# Shaping an antibody Fv against a PPOX class F420-dependent oxidoreductase

The target is a PPOX class F420-dependent oxidoreductase from Actinomycetes, possibly a single domain of it.

Target sequence: MNLDADLRRILDGTPIAHLATVLSDGAPHSVPVWIGTEGEHVVILTGPGSQKARNIRRDPRVAISLTPPDNPFMPVIIRGTVVEWVDGDAGWAIVDRIATKYIGGPYSRTDLRVVALIEPDQQSVG

Starting Fv: VH: EVQLVESGGGLVQPGRSLRLSCAASGFTLRKYDMHWVRQAPGKGLEWVSGILAGLTSTDYADSVKGRFTISRDNAKNSLYLQMNSLRAEDTALYYCAKEPGYQGPGFLAIDYWGQGTLVTVSS VL: DIQMTQSPSSLSASVGDRVTITCRASQSISADLNWFQHKPGKAPKLLIYGASNLQSGVPSRFSGSGSGTDFTLTISSLQPEDFATYYCQQDYQSFDHTFGQGTKLEIK

Backbone model:
């Protein structure tokens, strides 16, 4: 599913997104994440050993909700599937591009970071 | 048929190095999370290290961090454990272990183990 | 680091007995608990995954239950081939898959 132009503009800004994943007992897990785009994919970055990463490896279905900072009554909702993980130099290029929009510079190499590529199957703005 | 065959164990002096190998057959090793698990004489099972499917991401138990390195050779369909600065407490039977991959829905769990390779670290 | 406390450390039972082994996690691990059987000279064998799911080829006398911190492995009618050491193992994260200390089951 291609990203709508309005959704891409919002994701390429600096919203705080809320990523939902499923725990092994079926319970929901929700955490705030930085978010961006890579081609027609929605992207998030994470530590590869994190709970969200383990949940996705078990069940790749995800949901994302956010509101733009300047319009808290405009819900943005995405449902999709993680279809690819990117690490190494290619992963860090995406991580640094996302970090630059949020904090003005590259991400610290103190801990490992990987990128999850999300193929959307539903998207809604407003 | 899934098989995991460990090799490279043996008697080695403290402070020396040893490289363990695990040859996989019946599946493409890169598509699965792979682990090393060990059992010291008279003790239980201890997770040692893991490497994630299709990624270079790795981690280690605190007892071996900085001394051991897990790696994968996709062309040889093999997993390795490089063990440096060996100590007597590293004496154990070392198992190579496989989780199911992300190839379908379900829980992740180690579902296949090799028979193990014995490492003895002694003066 | 998630610690797994397994109980008892050993037990003896007769063929036909119902045997229960427990495992407690130091924090909630949802249903990310597996049970393994390990016999001397053999590789460990997966019995139960995800707390309660019976692995293919494992006899139905084995069952698992629990979620959160407290988990149980039950053998409903002990058979001679069930003497082994049993381990619980958490896999809540992609790494650091800690095991319980083990329960040695001896059959009289």
């Amino acid at each position: 599913m291609n990203l709508d132009a309005d959704l891409r503009r919002i994701l390429d800004g600096t919203p705080i997104a809320h990523l939902a994943t499923v725990l092994s007992d079926g319970a929901p897990h929700s955490v705030p994440v930085w978010i961006g785009t890579e081609g027609e994919h929605v992207v998030i970055l994470t530590g590869p050993g994190s709970q969200k990463a383990r949940n996705i490896r078990r069940d790749p279905r995800v949901a994302i909700s956010l509101t733009p900072p300047d319009n808290p009554f405009m819900p943005v909702i995405i449902r999709g599937t993680v279809v690819e993980w990117v690490d190494g130099d290619a992963g860090w290029a995406i991580v640094d591009r996302i970090a630059t929009k949020y904090i003005g510079g590259p991400y610290s190499r103190t801990d490992l970071r990987v990128v999850a590529l999300i193929e959307p199957d539903q998207q809604s703005v407003g | 048929e899934v098989q995991l065959v460990e090799s490279g164990g043996g008697l080695v002096q403290p402070g020396r190095s040893l490289r363990l190998s695990c040859a996989a057959s019946g599946f493409t090793l890169r598509k699965y999370d792979m682990h090393w698990v060990r059992q010291a004489p008279g003790k239980g099972l201890e997770w040692v290290s893991g490497i994630l499917a299709g990624l270079t991401s790795t981690d280690y138990a605190d007892s071996v961090k900085g001394r051991f390195t897990i790696s994968r050779d996709n062309a040889k369909n093999s997993l390795y454990l490089q063990m440096n600065s060996l100590r007597a407490e590293d004496t154990a039977l070392y198992y190579c272990a496989k989780e199911p991959g992300y190839q379908g829905p379900g829980f992740l769990a180690i579902d296949y183990w090799g028979q193990g390779t014995l490492v003895t670290v002694s003066s | 680091d998630i610690q797994m406390t397994q109980s008892p450390s050993s037990l003896s039972a007769s063929v036909g007995d119902r045997v229960t082994i427990t495992c407690r996690a130091s924090q909630s691990i949802s249903a990310d608990l597996n049970w393994f059987q390990h016999k001397p000279g053999k590789a460990p064998k997966l019995l139960i995954y995800g707390a309660s799911n019976l692995q293919s080829g494992v006899p139905s006398r084995f069952s698992g239950s629990g979620s959160g911190t407290d988990f149980t492995l039950t053998i409903s009618s002990l058979q001679p081939e069930d003497f082994a050491t049993y381990y619980c193992q958490q896999d809540y994260q992609s790494f650091d898959h800690t095991f319980g200390q083990g329960t040695k089951l001896e059959i009289k």

The target's site centres on a helical stretch carrying Q51, A53, R54, R57 and R58. Around it lie loop residues S24, D25, P48, G49, S50, D87 and L112, and strand residues L23, W85 and V114. Binder residues are marked VH or VL and numbered sequentially along each chain.

All structures and binding effects here are computed, and none has been tested experimentally. Each trial modifies the template, meaning the best design so far.

## The target's helix and flanking loops

Q: Rate VH S57Q + VH E99K + VL D91E + VL Q93K: helps, hurts, or neutral?

A: It hurts predicted binding badly, and no reliable complex emerges. In the template, VH E99 and VL D91 form salt bridges with target R54, VH S57 rests against target P48, and VL Q93 is peripheral. Lysines near that arginine plausibly repel it, though no substitution is isolated.

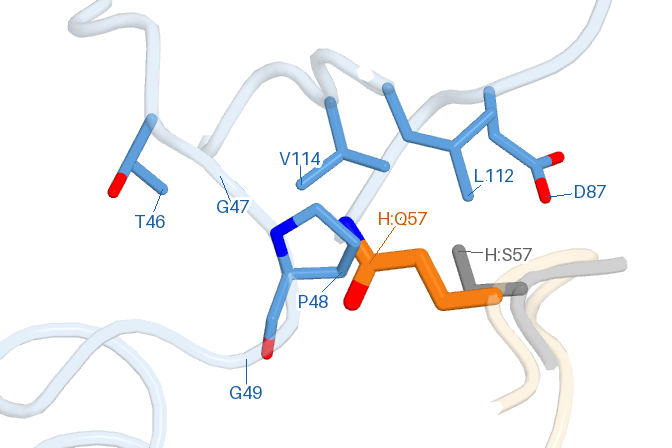
VH S57Q overlaid on the earlier pose near target P48, G49 and D87, with the old side chain gray, the new one orange and target residues blue. Throughout, dashed lines are the polar contacts of just the one model drawn; only those that persist from model to model count as bonds in the text.

Q: Can you say whether VL S30H raises predicted binding?

A: It doesn't; binding is about flat. Serine hydrogen-bonds to target S24 and D25, while histidine keeps a bond to D25 and lies against it and L23. The added packing may offset lost hydrogen bonds, including VL S67's to target D25. The template stays.

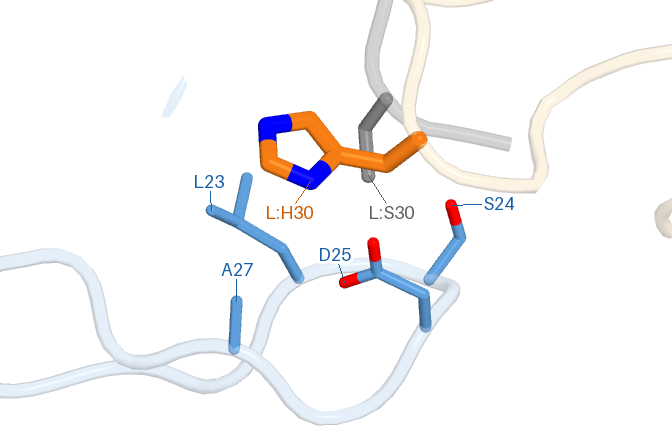
VL S30H beside target L23, S24 and D25.

Q: Does VH L52E + VH T56G + VL Y92F hurt binding?

A: Yes, severely in the prediction, which finds no dependable pose. In the template, VH L52 touches target P48, VH T56 hydrogen-bonds to target D87, and VL Y92 meets target Q51. Glycine removes a hydroxyl and glutamate puts charge at a nonpolar contact; either could contribute.

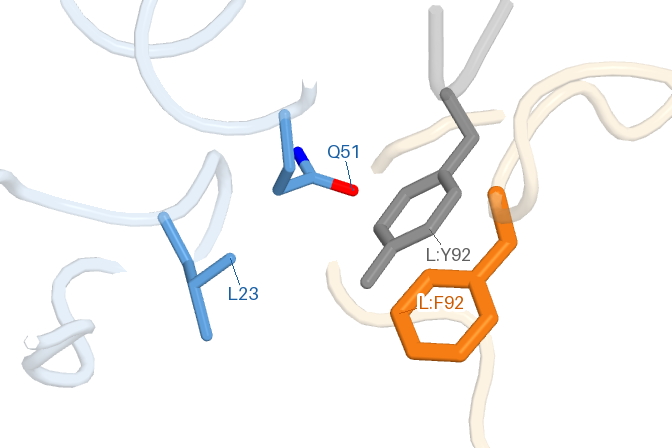
VL Y92F beside target L23 and Q51.

Q: Does VL S30H + VL Y92L + VL S94N + VL D96N cost us any binding?

A: No, it gains predicted binding and becomes the template. VL S94 only grazes the target, whereas asparagine's amide hydrogen-bonds to target R54 and the P48 backbone. VL L92 preserves tyrosine's contacts with target Q51, which VL Q93 now also touches; VL 96 has no steady contact either way. Since VL S30H alone is neutral, the CDR-L3 substitutions probably matter, with VL N94 a plausible but unproven contributor.

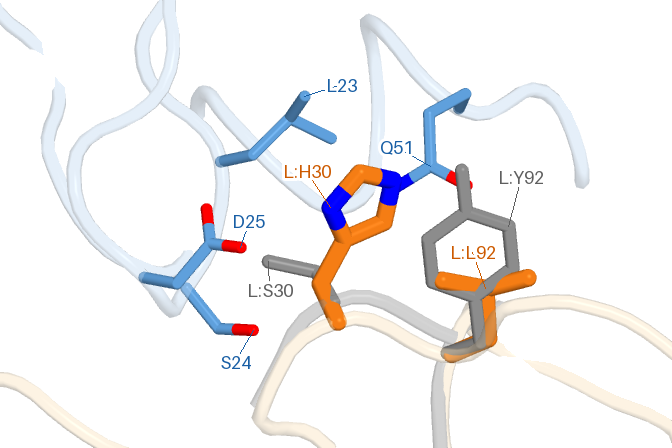
VL S30H and VL Y92L with target L23, S24, D25 and Q51.

## The heavy chain around target R57

Q: How does VH Y102R rate: helpful, harmful, or neutral?

A: Helpful, by prediction, and it is carried forward. Tyrosine and arginine both lie against target R57, so the contacts do not explain the gain.

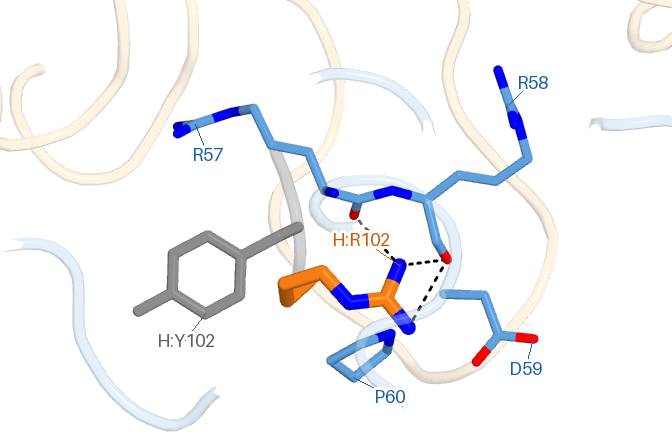
VH Y102R near target R57, R58 and D59.

Q: Does VH R102K + VH P105G + VL H97Y raise binding?

A: It does in the model, giving a new template. VH 102 loses its contact with target R57, VH 105 has no steady contact before or after, and VL 97 still just brushes target R54. Glycine might let CDR-H3 settle more comfortably, but the contacts offer no explanation.

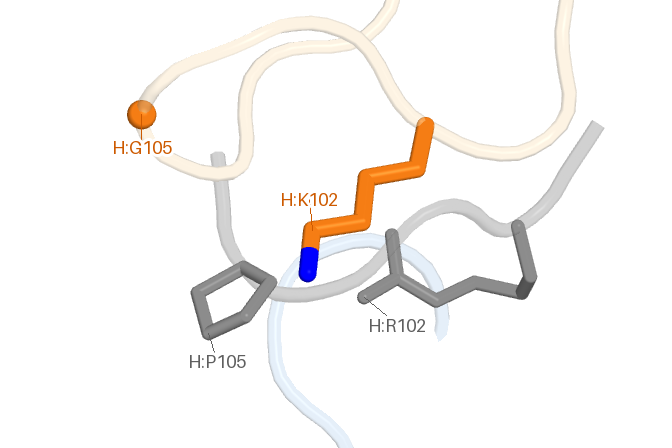
VH R102K and VH P105G, with the old binder overlaid on the new pose and no target residue near enough to draw.

Q: Does VH D33F hurt the Fv's binding?

A: Yes, predicted binding drops sharply. The aspartate's salt bridge to target R57 gives way to simple packing, and VH F107 leaves target S24. VH E99 picks up a bridge to R57, apparently without compensating. This single substitution suggests that VH 33 needs charge more than bulk.

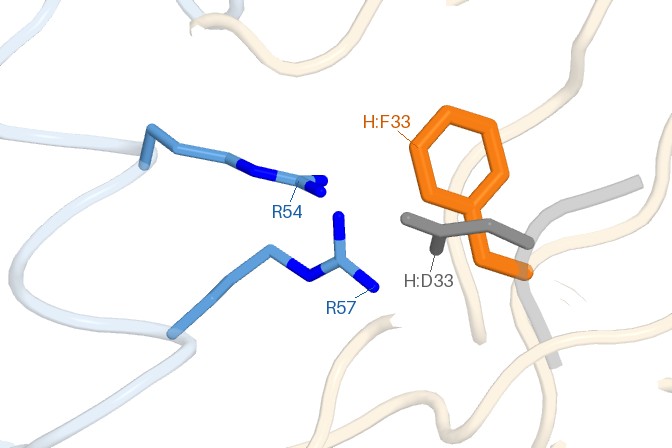
VH D33F facing target R54 and R57.

## Around target S24, R54 and R58

Q: Does VH T58V + VL D32P + VL Y97D cost us anything?

A: Yes, much predicted binding is lost, along with any trustworthy pose. In the template, VL D32 forms a salt bridge with target R58 and hydrogen-bonds to target S24 through side chain and backbone. Proline has neither the charge nor a backbone NH. It is the likeliest cause, since VH T58 and VL Y97 are marginal contacts, but it is not tested alone.

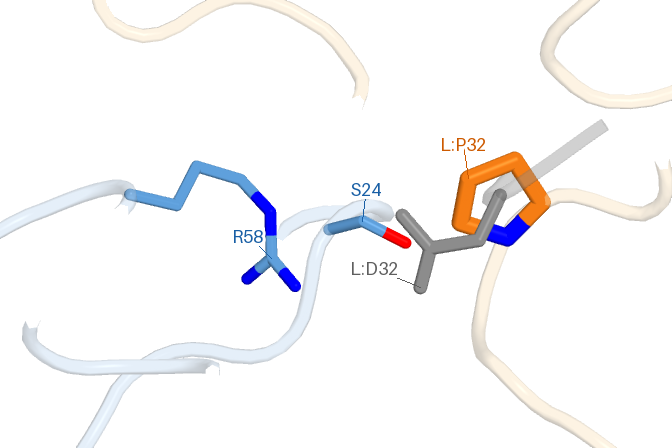
VL D32P beside target S24 and R58.

Q: Rate VH F107P + VL A31S + VL N94T: helps, hurts, or neutral?

A: It hurts predicted binding. VH 107 loses its packing against target S24, while VL S31 keeps alanine's contacts. VL T94 still hydrogen-bonds to target R54 but no longer to the P48 backbone, and VL F95 slips off target G49. These losses may share the blame.

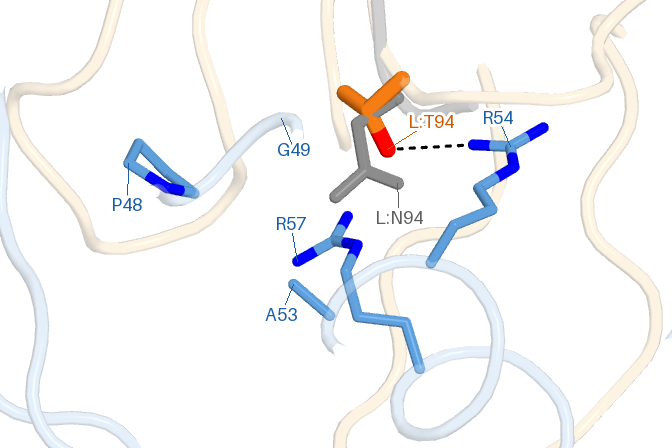
VL N94T among target P48, G49 and R54.

Q: Can you say whether VH T58R + VH E99D + VH G106F raises binding?

A: It doesn't; it lowers the computed binding. VH D99 loses glutamate's salt bridge to target R54, probably because it is shorter. The larger side chains at VH 58 and VH 106 still only skim target L112 and R58, respectively. A new backbone hydrogen bond from VH L108 to target R54 does not rescue the combination.

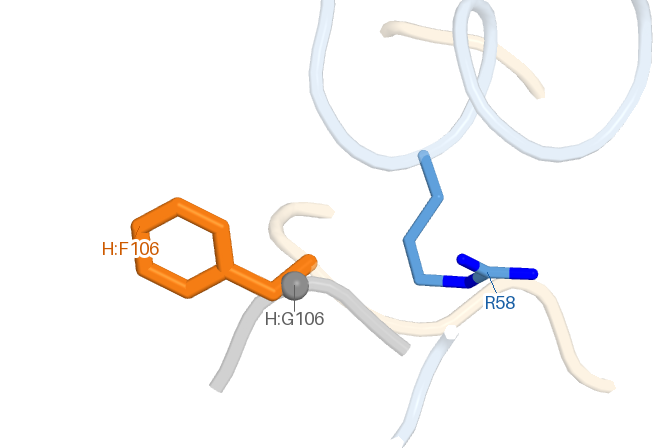
VH G106F near target R58.

Q: Does VL D32T + VL L92Y + VL N94D hurt binding?

A: Yes, predicted binding falls steeply, and the model cannot place the Fv with confidence. Threonine cannot reproduce VL D32's salt bridge to target R58. Aspartate at VL 94 lacks the amide donor that suits the target's P48 backbone. VL L92Y merely restores the starting residue, so the other two are stronger suspects.

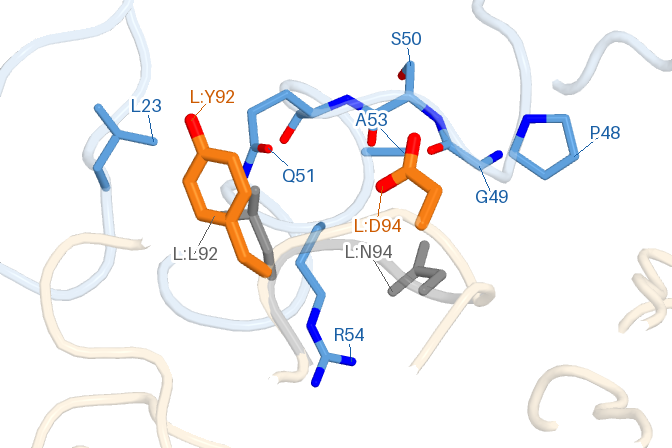
VL N94D and VL L92Y overlaid on the earlier pose near target P48, Q51 and R54.

Q: Does VL Y97Q cost us anything in binding?

A: No cost; predicted binding holds about level, and the template keeps tyrosine. Both side chains make only glancing contact with target R54, suggesting that the ring is dispensable.

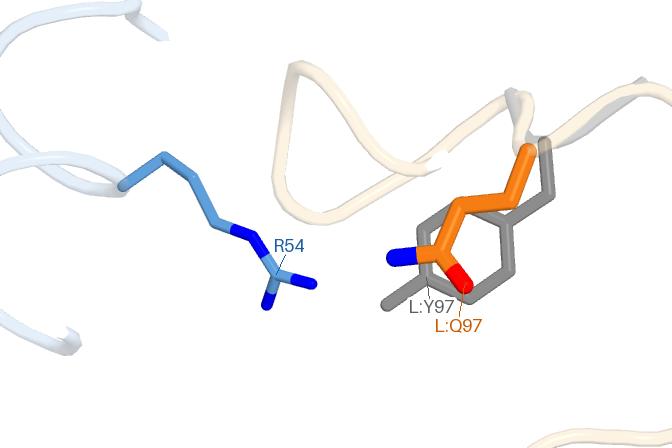
VL Y97Q near target R54.

## CDR-H2 and CDR-L3 at target P48, G49 and D87

Q: How does VH L55I + VH S57R + VL L92I rate?

A: It hurts greatly in the prediction, leaving no credible pose. In the template, VH L55 nestles against target W85 and D87, VH S57 against target P48, and VL L92 against target Q51. Arginine may crowd serine's space, and isoleucine's earlier branching may spoil either leucine's fit. The effects cannot be separated.

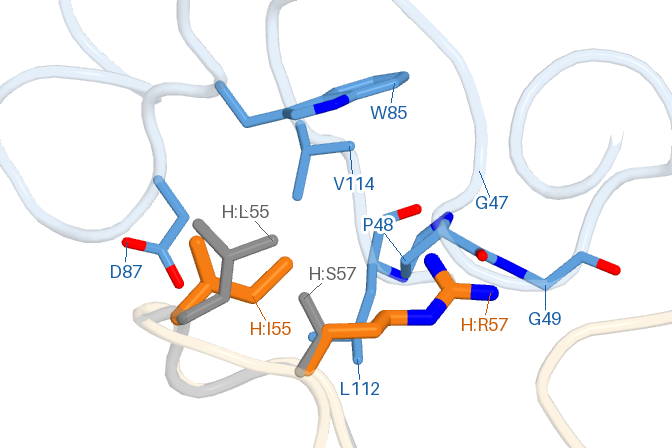
VH L55I and VH S57R overlaid on the earlier pose near target P48, W85 and D87.

Q: Does VH L52P raise binding?

A: It doesn't; predicted binding is much lower. Leucine now only brushes target P48 and R57, and proline makes no steady contact. Yet VL L92 also loses its packing against target Q51, and VL F95 against G49. That spread suggests VH 52 supports the shape of the binding surface.

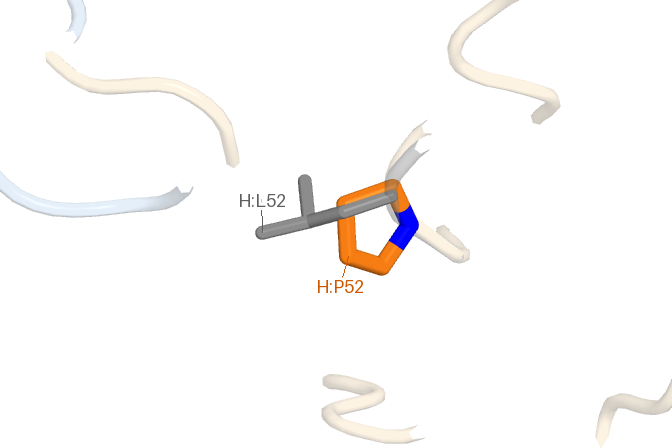
VH L52P, with the old binder overlaid on the new pose and no target residue within drawing range.

Q: Does VL F95I hurt binding?

A: Yes, heavily, by prediction. Phenylalanine lies against target G49, where the absence of a side chain leaves backbone accessible to a flat ring. Isoleucine loses that contact, and VH L55 leaves target W85. Being hydrophobic appears insufficient here without the right shape and reach.

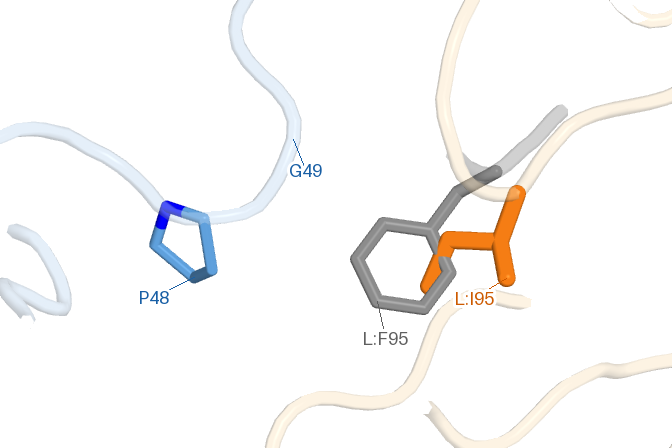
VL F95I beside target P48 and G49.

Q: Does VH T56S + VH A109Y + VL F95P cost us any binding?

A: Yes, the predicted loss is large, and no pose is convincing. Proline removes the ring that meets target G49, a plausible cause given VL F95I. Serine retains a hydroxyl that could bond to target D87 as VH T56 does, while VH A109Y adds bulk at a position without steady target contact. Their individual effects are unknown.

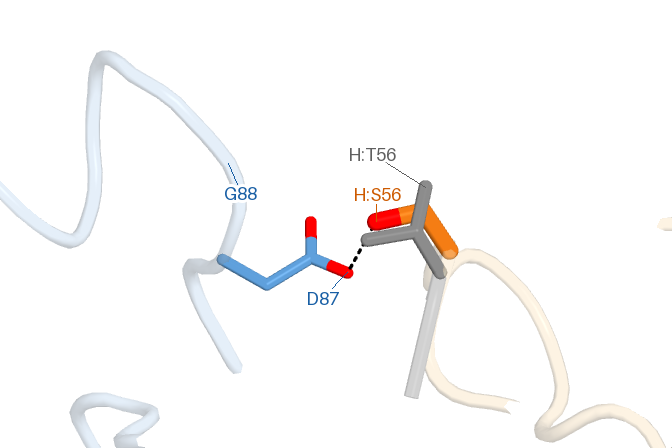
VH T56S beside target D87 and G88.

## What this target wants from a binder

The best design carries VH Y102K + VH P105G + VL S30H + VL Y92L + VL S94N + VL D96N + VL H97Y. It has a confidently modelled interface and is predicted to bind far better than the starting Fv.

Final Fv: VH: EVQLVESGGGLVQPGRSLRLSCAASGFTLRKYDMHWVRQAPGKGLEWVSGILAGLTSTDYADSVKGRFTISRDNAKNSLYLQMNSLRAEDTALYYCAKEPGKQGGGFLAIDYWGQGTLVTVSS VL: DIQMTQSPSSLSASVGDRVTITCRASQSIHADLNWFQHKPGKAPKLLIYGASNLQSGVPSRFSGSGSGTDFTLTISSLQPEDFATYYCQQDLQNFNYTFGQGTKLEIK

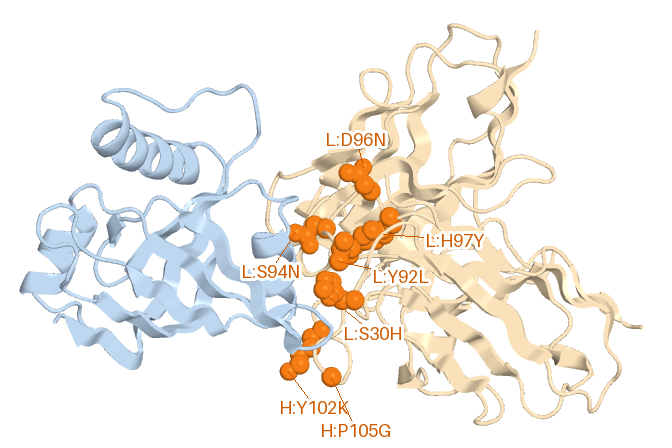
The whole final complex, with the target pale blue, the binder pale orange and side chains that differ from the start as orange spheres.

The predictions favor acidic side chains facing the target's arginines: VH D33 at R57, VH E99 and VL D91 at R54, and VL D32 at R58. Only VH D33 is tested alone.

Around that charged centre, they favor a flat ring at VL 95 against target G49, an amide at VL 94 linking target P48 and R54, and leucine at VH 52. The best design also keeps VH L55 against target W85, the VH T56 hydroxyl at target D87, a small VH S57 beside target P48, and VH F107 against target S24, although these are varied only in combinations. VL 30 and VL 97 tolerate the alternatives tried singly.

The predictions argue against neutralizing, reversing or shortening the acids, putting proline at VH 52 or VL 32, and giving up the ring at VL 95.